The target is a DUF5659 domain-containing protein from Hymenobacter sp. PAMC 26628.

Target sequence: MGFTQSATALEAATIFSSFNINNILVQYTDDDSVMFEFLQAGTYFLLEVFGDGDIAYLRRQGREEPVAYDIRREDLYTTIESMYAAIVGSNVQQ

Starting nanobody, numbered sequentially along the chain: QVQLVETGGGLVQAGGSLRLSCAASGSTSKILLFGWFRQAPGKEREFVATIIRRPDETYYADSVKGRFTISRDNGKNMVYLQMHSLKPEDTAIYYCAAIAYTSGRSPLEFSYWGQGTQVTVSS

Computed backbone of the complex, before any changes:
């Protein structure tokens, strides 16, 4: 059916769509979470919205160890914006 | 709470192989990634490999790349480390670890650890 926290997941999807990221993978899990995954130029990005509204952001940049963050809903736009900025910066920088 | 239990350690000759297993139990739905770490006597614990919730997102320390493979079963509760071409310098206690979402803790860290399993590689 839909998400138990569909408002937050819909908000994330809307923000991703506004940045026109072409290779984002959207996956719905058995645990009622929604995963937004993106791999560009060796950097892996994951934003996961859990069924209870919790939000995690995970990034692995190049050869670095992955890092993960607890994200507040009010920071959702800036988090996704930072994912896009990192992609654009990576493509321009070399 | 997440509990992690490693098995599969042991004594093996150089060039040999071992497979480590890690069983996760408890509140596993918010696990974001698993890792394997190791610690030799008198040294700092070092990263070996991670696997993110999906199978194709793995990362390895340079020292084990091409020799070790991290994997998961179809469920999300078993993690494996397949080790080939073992060297004496791979001798260490190997730990399974996990990052799981925790509200109010950023950056999230590997906060769940097994008790470790000893791997000893003889010359």
């Amino acid at each position: 059916m839909g998400f138990t926290q569909s408002a937050t997941a819909l908000e994330a999807a809307t923000i991703f769509s506004s940045f026109n990221i072409n290779n984002i993978l959207v996956q719905y899990t058995d645990d009622d979470s929604v995963m937004f995954e993106f791999l560009q130029a060796g950097t892996y990005f994951l934003l996961e919205v859990f069924g209870d509204g919790d939000i995690a952001y995970l990034r692995r940049q190049g050869r670095e160890e992955p890092v993960a963050y607890d994200i507040r809903r009010e920071d959702l736009y800036t988090t996704i914006e930072s994912m896009y900025a990192a992609i654009v910066g990576s493509n321009v920088q070399q | 709470q997440v509990q992690l239990v490693e098995t599969g350690g042991g004594l093996v000759q150089a060039g040999g192989s071992l497979r480590l297993s890690c069983a996760a139990s408890g509140s596993t739905s918010k696990i974001l990634l698993f890792g394997w770490f190791r610690q030799a006597p008198g040294k700092e614990r070092e990263f070996v490999a991670t696997i993110i919730r999906r199978p194709d997102e793995t990362y390895y320390a340079d020292s084990v790349k091409g020799r070790f493979t991290i994997s998961r079963d179809n469920g999300k509760n078993m993690v494996y480390l397949q080790m080939h071409s073992l060297k004496p310098e791979d001798t260490a206690i190997y730990y399974c670890a996990a990052i799981a979402y925790t509200s109010g803790r950023s950056p999230l860290e590997f906060s769940y650890w097994g008790q470790g399993t000893q791997v000893t590689v003889s010359s």

All structures and outcomes described here were predicted by computation, and none was measured.

## Step 1: L108Y

The first edit placed tyrosine at CDR3 position 108, where leucine lay against target A68 and Y69 and shared a backbone hydrogen bond with A68. It was predicted to be harmful. Tyrosine kept those contacts and reached target D70, but binder S106 lost its hydrogen bond to D70, and binder F47 and I52 also lost contacts. The larger ring may have unsettled the surrounding fit.

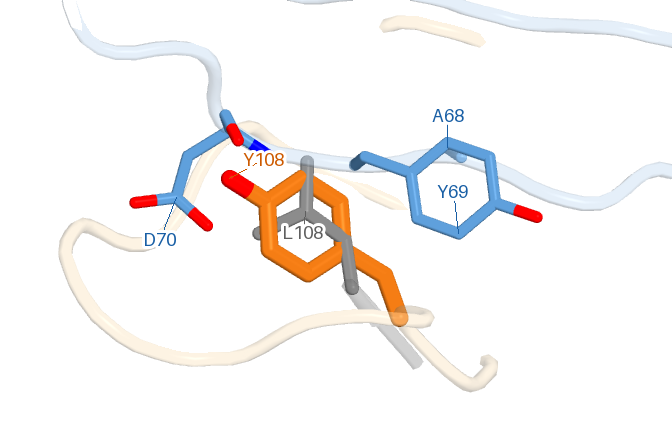
L108Y beside target A68, Y69 and D70, with the old side chain gray, the new one orange and target residues blue. Here and below, any dashes link polar atoms that lie close in one sampled model; the text counts only contacts that most of the models share.

## Step 2: G104K and R105K

In CDR3, G104 hydrogen-bonded through its backbone to target D70, which R105 only grazed. With lysine at both positions, the nanobody was predicted to bind far worse. No reliable docking arrangement emerged. Losing glycine's flexibility may have mattered, but the edits were not tested separately.

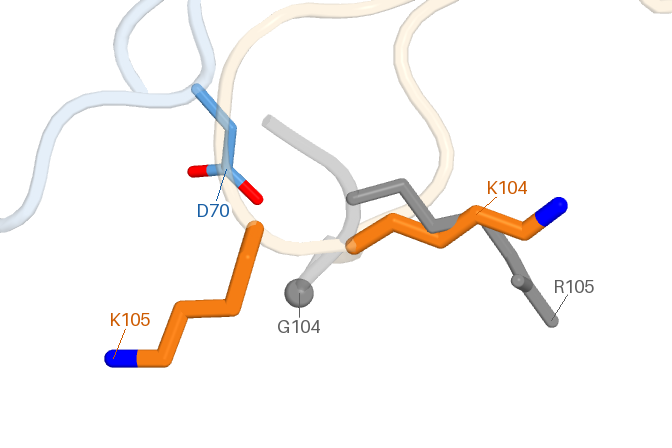
G104K and R105K near target D70.

## Step 3: K30I and T58Q

K30 in CDR1 rested against target F50 and formed salt bridges with target D52 and D54, while T58 in CDR2 had no consistent contact. Changing them to isoleucine and glutamine made the modelled interaction much weaker. The binder's placement became uncertain. Removing the positive charge beside the aspartates was a plausible cause, though T58Q could have contributed.

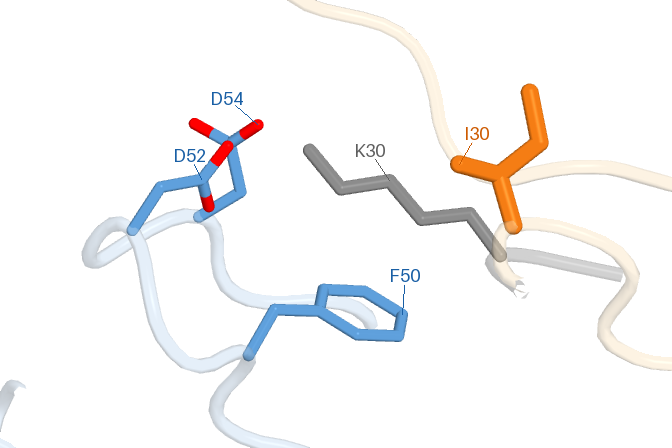
K30I with target F50, D52 and D54, the variant superimposed on the earlier design's pose.

## Step 4: S106G

This edit removed the CDR3 serine side chain that hydrogen-bonded to the backbone of target D70. The variant was predicted to bind worse. Glycine bonded to D70 through its own backbone, while binder Y101 gained a hydrogen bond to target D54 and lost contact with target A56. The loop apparently settled a little differently, perhaps less favorably.

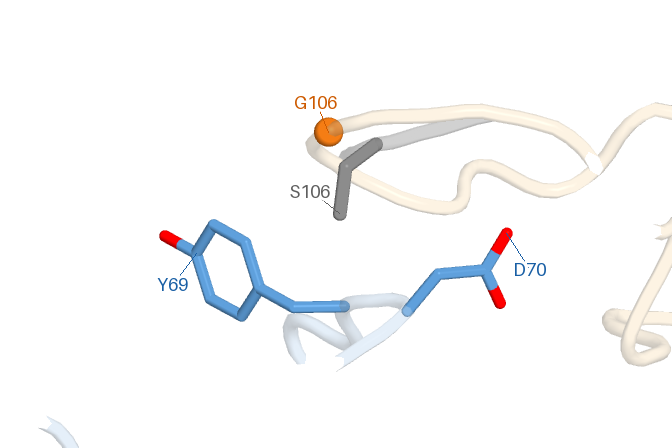
S106G next to target Y69 and D70.

## Step 5: S29V

Valine replaced S29, a CDR1 residue lying against target D31. The edit was predicted to be harmless but brought no gain, so it was not kept. Valine made the same contact, suggesting that the serine hydroxyl mattered little. Elsewhere, framework residue F47 lost touch with target E65.

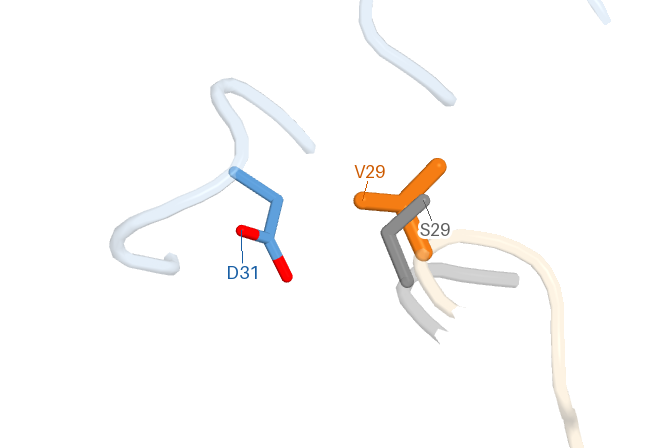
S29V alongside target D31.

## Step 6: K30Y

Binder K30, the partner of target F50, D52 and D54, was changed on its own to tyrosine. This was predicted to be very harmful. As in step 3, the complex had no dependable pose. An aromatic ring might suit F50, but it cannot form salt bridges, so the lysine's charge probably helped anchor CDR1.

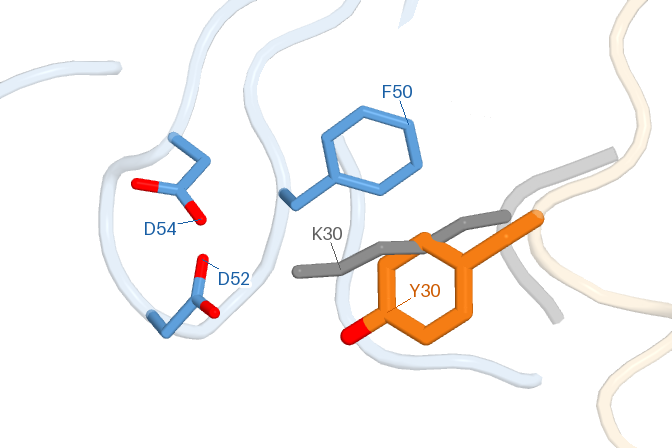
K30Y facing target F50, D52 and D54.

## Step 7: P55A

P55 in CDR2, which had no lasting contact with the target, became alanine. The modelled interaction grew much stronger, and this design became the baseline. Alanine only brushed target E37 and Y44. However, binder R54 gained salt bridges to target D30 and D31, while binder R53 and K76 lost theirs to target E48 and D31, respectively. Removing proline's backbone constraint may have let the loop seat itself better.

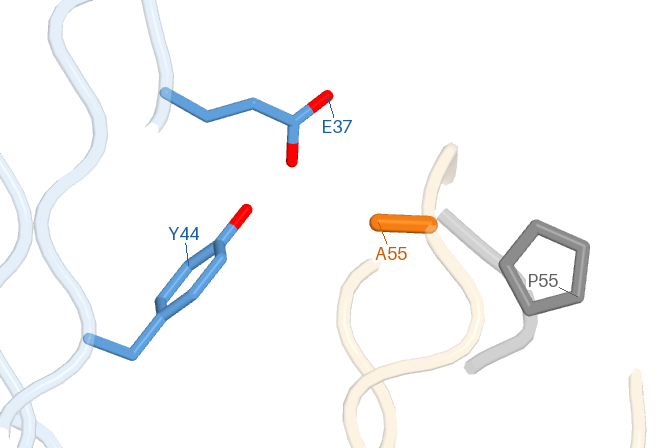
P55A near target E37 and Y44, with the old binder superimposed on the new pose.

## Step 8: K30Y and S106K

K30Y was combined with lysine at binder position 106. K30 still met target F50, D52 and D54, and S106 now touched target Y69 as well as hydrogen-bonding to D70. The pair was predicted to bind far worse than the new baseline. No trustworthy pose was found. Because K30Y alone had done the same earlier, the result said little about S106K.

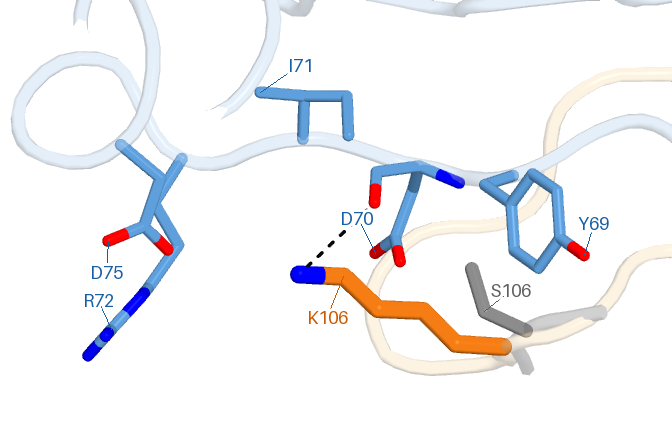
S106K among target Y69, D70, I71, R72 and D75.

## Step 9: R54Y and E57D

Both edits fell in CDR2. R54 lay against target T29 and M35 and paired with D30 and D31, while E57 touched target Y44 and paired with R60. Together the edits were predicted to be helpful, and both entered the baseline.

Tyrosine gave up the salt bridges but covered target T29, D31 and M35, with hydrogen bonds to D31 and, through its backbone, Q27. Aspartate kept the glutamate's contacts with a shorter side chain. Binder L32 and T50 also gained contacts with target E48 and P66, respectively. A closer fit may explain the gain, but neither edit could be credited alone.

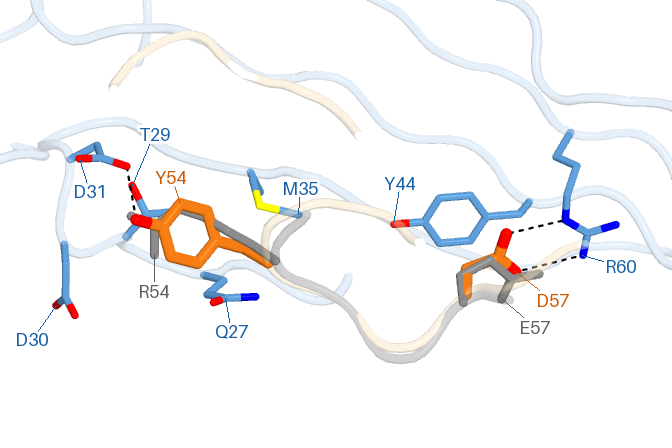
R54Y and E57D with target Q27, T29, D30, D31, M35, Y44 and R60.

## Step 10: S106G

Glycine was tried again at binder position 106, where serine touched target Y69 and hydrogen-bonded to D70. This time the modelled interaction was essentially unchanged, and the baseline retained serine. Glycine made only faint contact with either residue. Set beside step 4, this suggested that the serine's value depended on the rest of the interface.

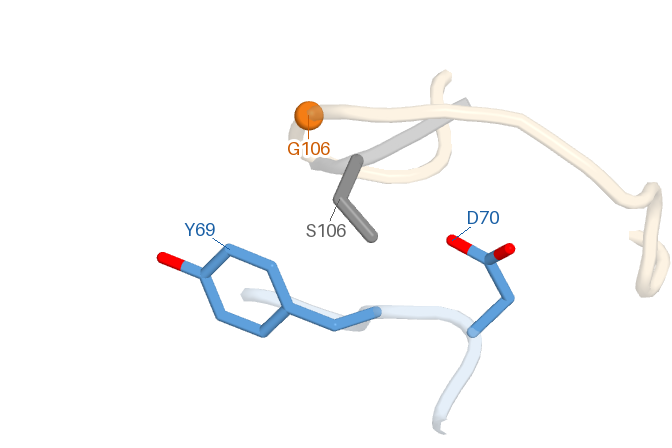
S106G beside target Y69 and D70.

## Step 11: I52P

Proline replaced I52, a CDR2 residue nestled against target Y44 and L58. The variant was predicted to bind better and became the baseline. Proline kept both contacts, and binder A55, D57 and Y101 now rested on target Y44, L39 and A56, respectively. Some contacts disappeared, including the salt bridge from binder R53 to target D31. The rigid ring may have held CDR2 in a shape suited to this largely hydrophobic surface.

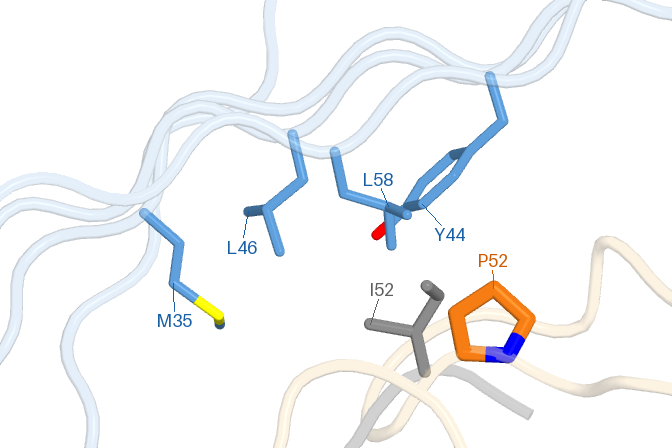
I52P with target M35, Y44, L46 and L58.

## Step 12: D57N and S103G

Binder D57 contacted target L39 and Y44 and formed a salt bridge with R60, while S103 in CDR3 just skimmed target D70. Exchanging them for asparagine and glycine weakened the modelled interaction. Glycine gained a backbone hydrogen bond to D70, but asparagine left L39 and offered R60 only a hydrogen bond. Binder P52 and A55 also lost target Y44. The missing charge was a likely factor, though it was not isolated.

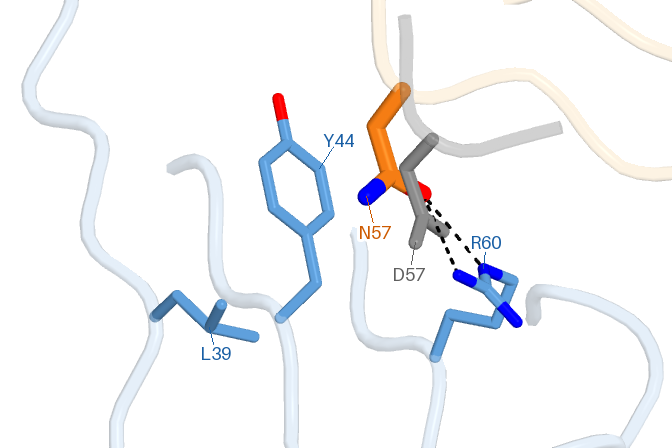
D57N near target L39, Y44 and R60.

## Step 13: L32E and Y59S

L32 in CDR1 sat against target A56. Y59 in CDR2 spread across target R60 and the loop from R63 to P66, hydrogen-bonding to the R63 backbone. Glutamate and serine at these positions were predicted to be very harmful. The glutamate brought its negative charge close to target E48, and the serine scarcely reached the loop. Repulsion, lost packing or both could have been responsible.

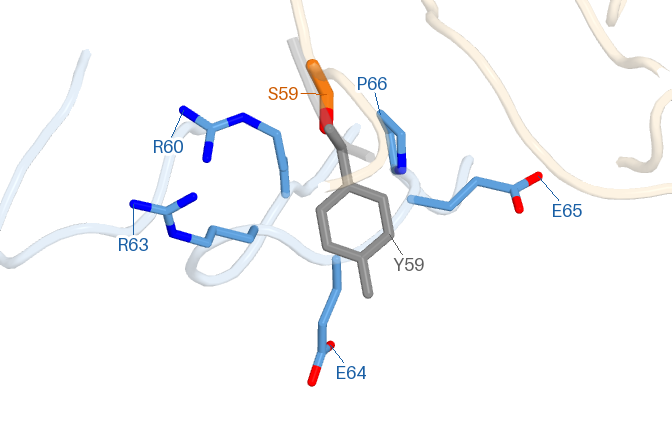
Y59S opposite target R60, R63, E64, E65 and P66.

## Step 14: T50R

T50 in CDR2, which touched target P66, became arginine. The nanobody was predicted to bind far worse. Arginine kept P66 and added a salt bridge to target E65 and a hydrogen bond to the E64 backbone. Yet binder P52, D57 and Y59 lost contact with target Y44, L39 and R60, respectively. The new polar contacts may have come at the expense of the fit of CDR2 as a whole.

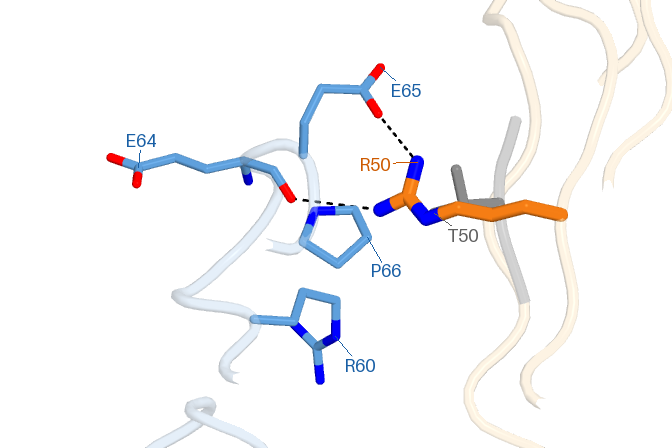
T50R with target R60, E64, E65 and P66.

## Step 15: Y54F

This edit removed the hydroxyl from binder Y54, which by now rested only on target T29 and M35. It was predicted to be harmless, with no real advantage, and tyrosine stayed in the baseline. Phenylalanine touched the same residues, suggesting that the ring supplied the useful contact.

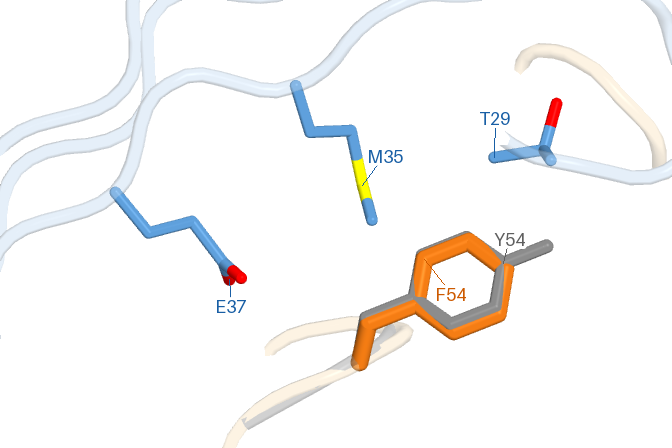
Y54F beside target T29, M35 and E37.

## Step 16: T50V

Valine, similar in shape to threonine, was placed at binder position 50, next to target P66. The modelled interaction became much weaker. Valine still touched P66, and the contacts did not explain the loss. Since arginine also fared badly, this position may have needed both threonine's small size and its hydroxyl.

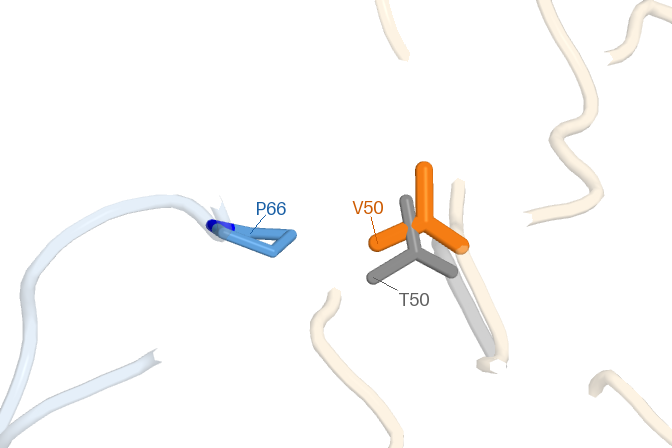
T50V against target P66.

## Step 17: D57A and G104Y

Alanine replaced binder D57, which contacted target L39, Y44 and R60, and tyrosine replaced binder G104, whose backbone bonded to target D70. The combination was predicted to be harmful. Tyrosine preserved the backbone bond and alanine still touched L39 and Y44, but the salt bridge to R60 was gone. This echoed step 12, although an accompanying edit again prevented firm attribution.

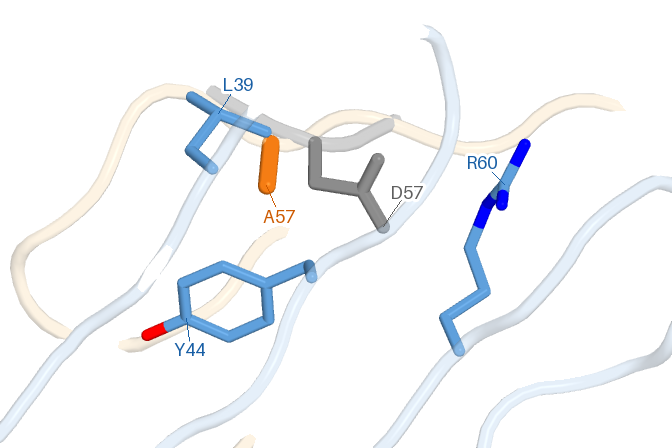
D57A with target L39, Y44 and R60.

## The final design

The best design was the baseline from step 11, carrying I52P, R54Y, P55A and E57D, all in CDR2. It had a confidently modelled interface and was predicted to bind far better than the starting nanobody.

Final sequence: QVQLVETGGGLVQAGGSLRLSCAASGSTSKILLFGWFRQAPGKEREFVATIPRYADDTYYADSVKGRFTISRDNGKNMVYLQMHSLKPEDTAIYYCAAIAYTSGRSPLEFSYWGQGTQVTVSS

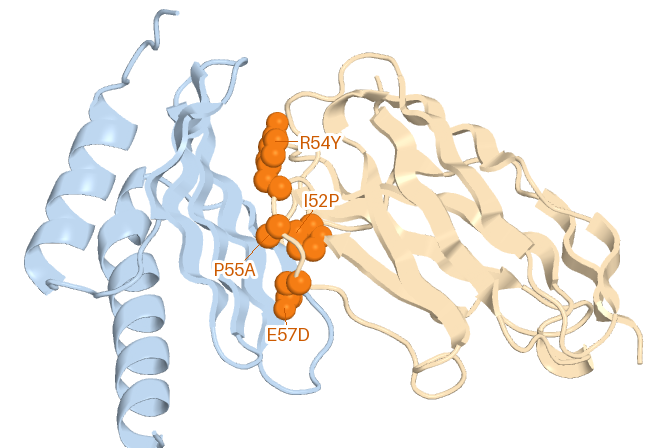
The final complex, with the target pale blue, the binder pale orange and the side chains that differ from the start as orange spheres.

## What the predictions favored

In CDR1, the predictions favored lysine at position 30, facing target F50, D52 and D54. In CDR2, they favored threonine at 50 beside target P66, proline at 52 against target Y44 and L58, an aromatic ring at 54 over target T29 and M35, and alanine rather than proline at 55. Paired edits also pointed, less firmly, to an acidic residue at 57 for target R60 and tyrosine at 59 along the target's R63 to P66 loop. In CDR3, Y101 covered target F50, D54 to A56 and D70, while G104 and S106 to L108 held the target strand from A68 to D70, largely through hydrogen bonds involving backbone atoms.

The predictions argued against an uncharged residue at binder position 30, arginine or valine at 50, tyrosine at 108 and lysines together at 104 and 105. An acid at binder position 32, near target E48, was also suspect. Added contacts were no guarantee of stronger predicted binding, particularly when neighboring residues lost theirs.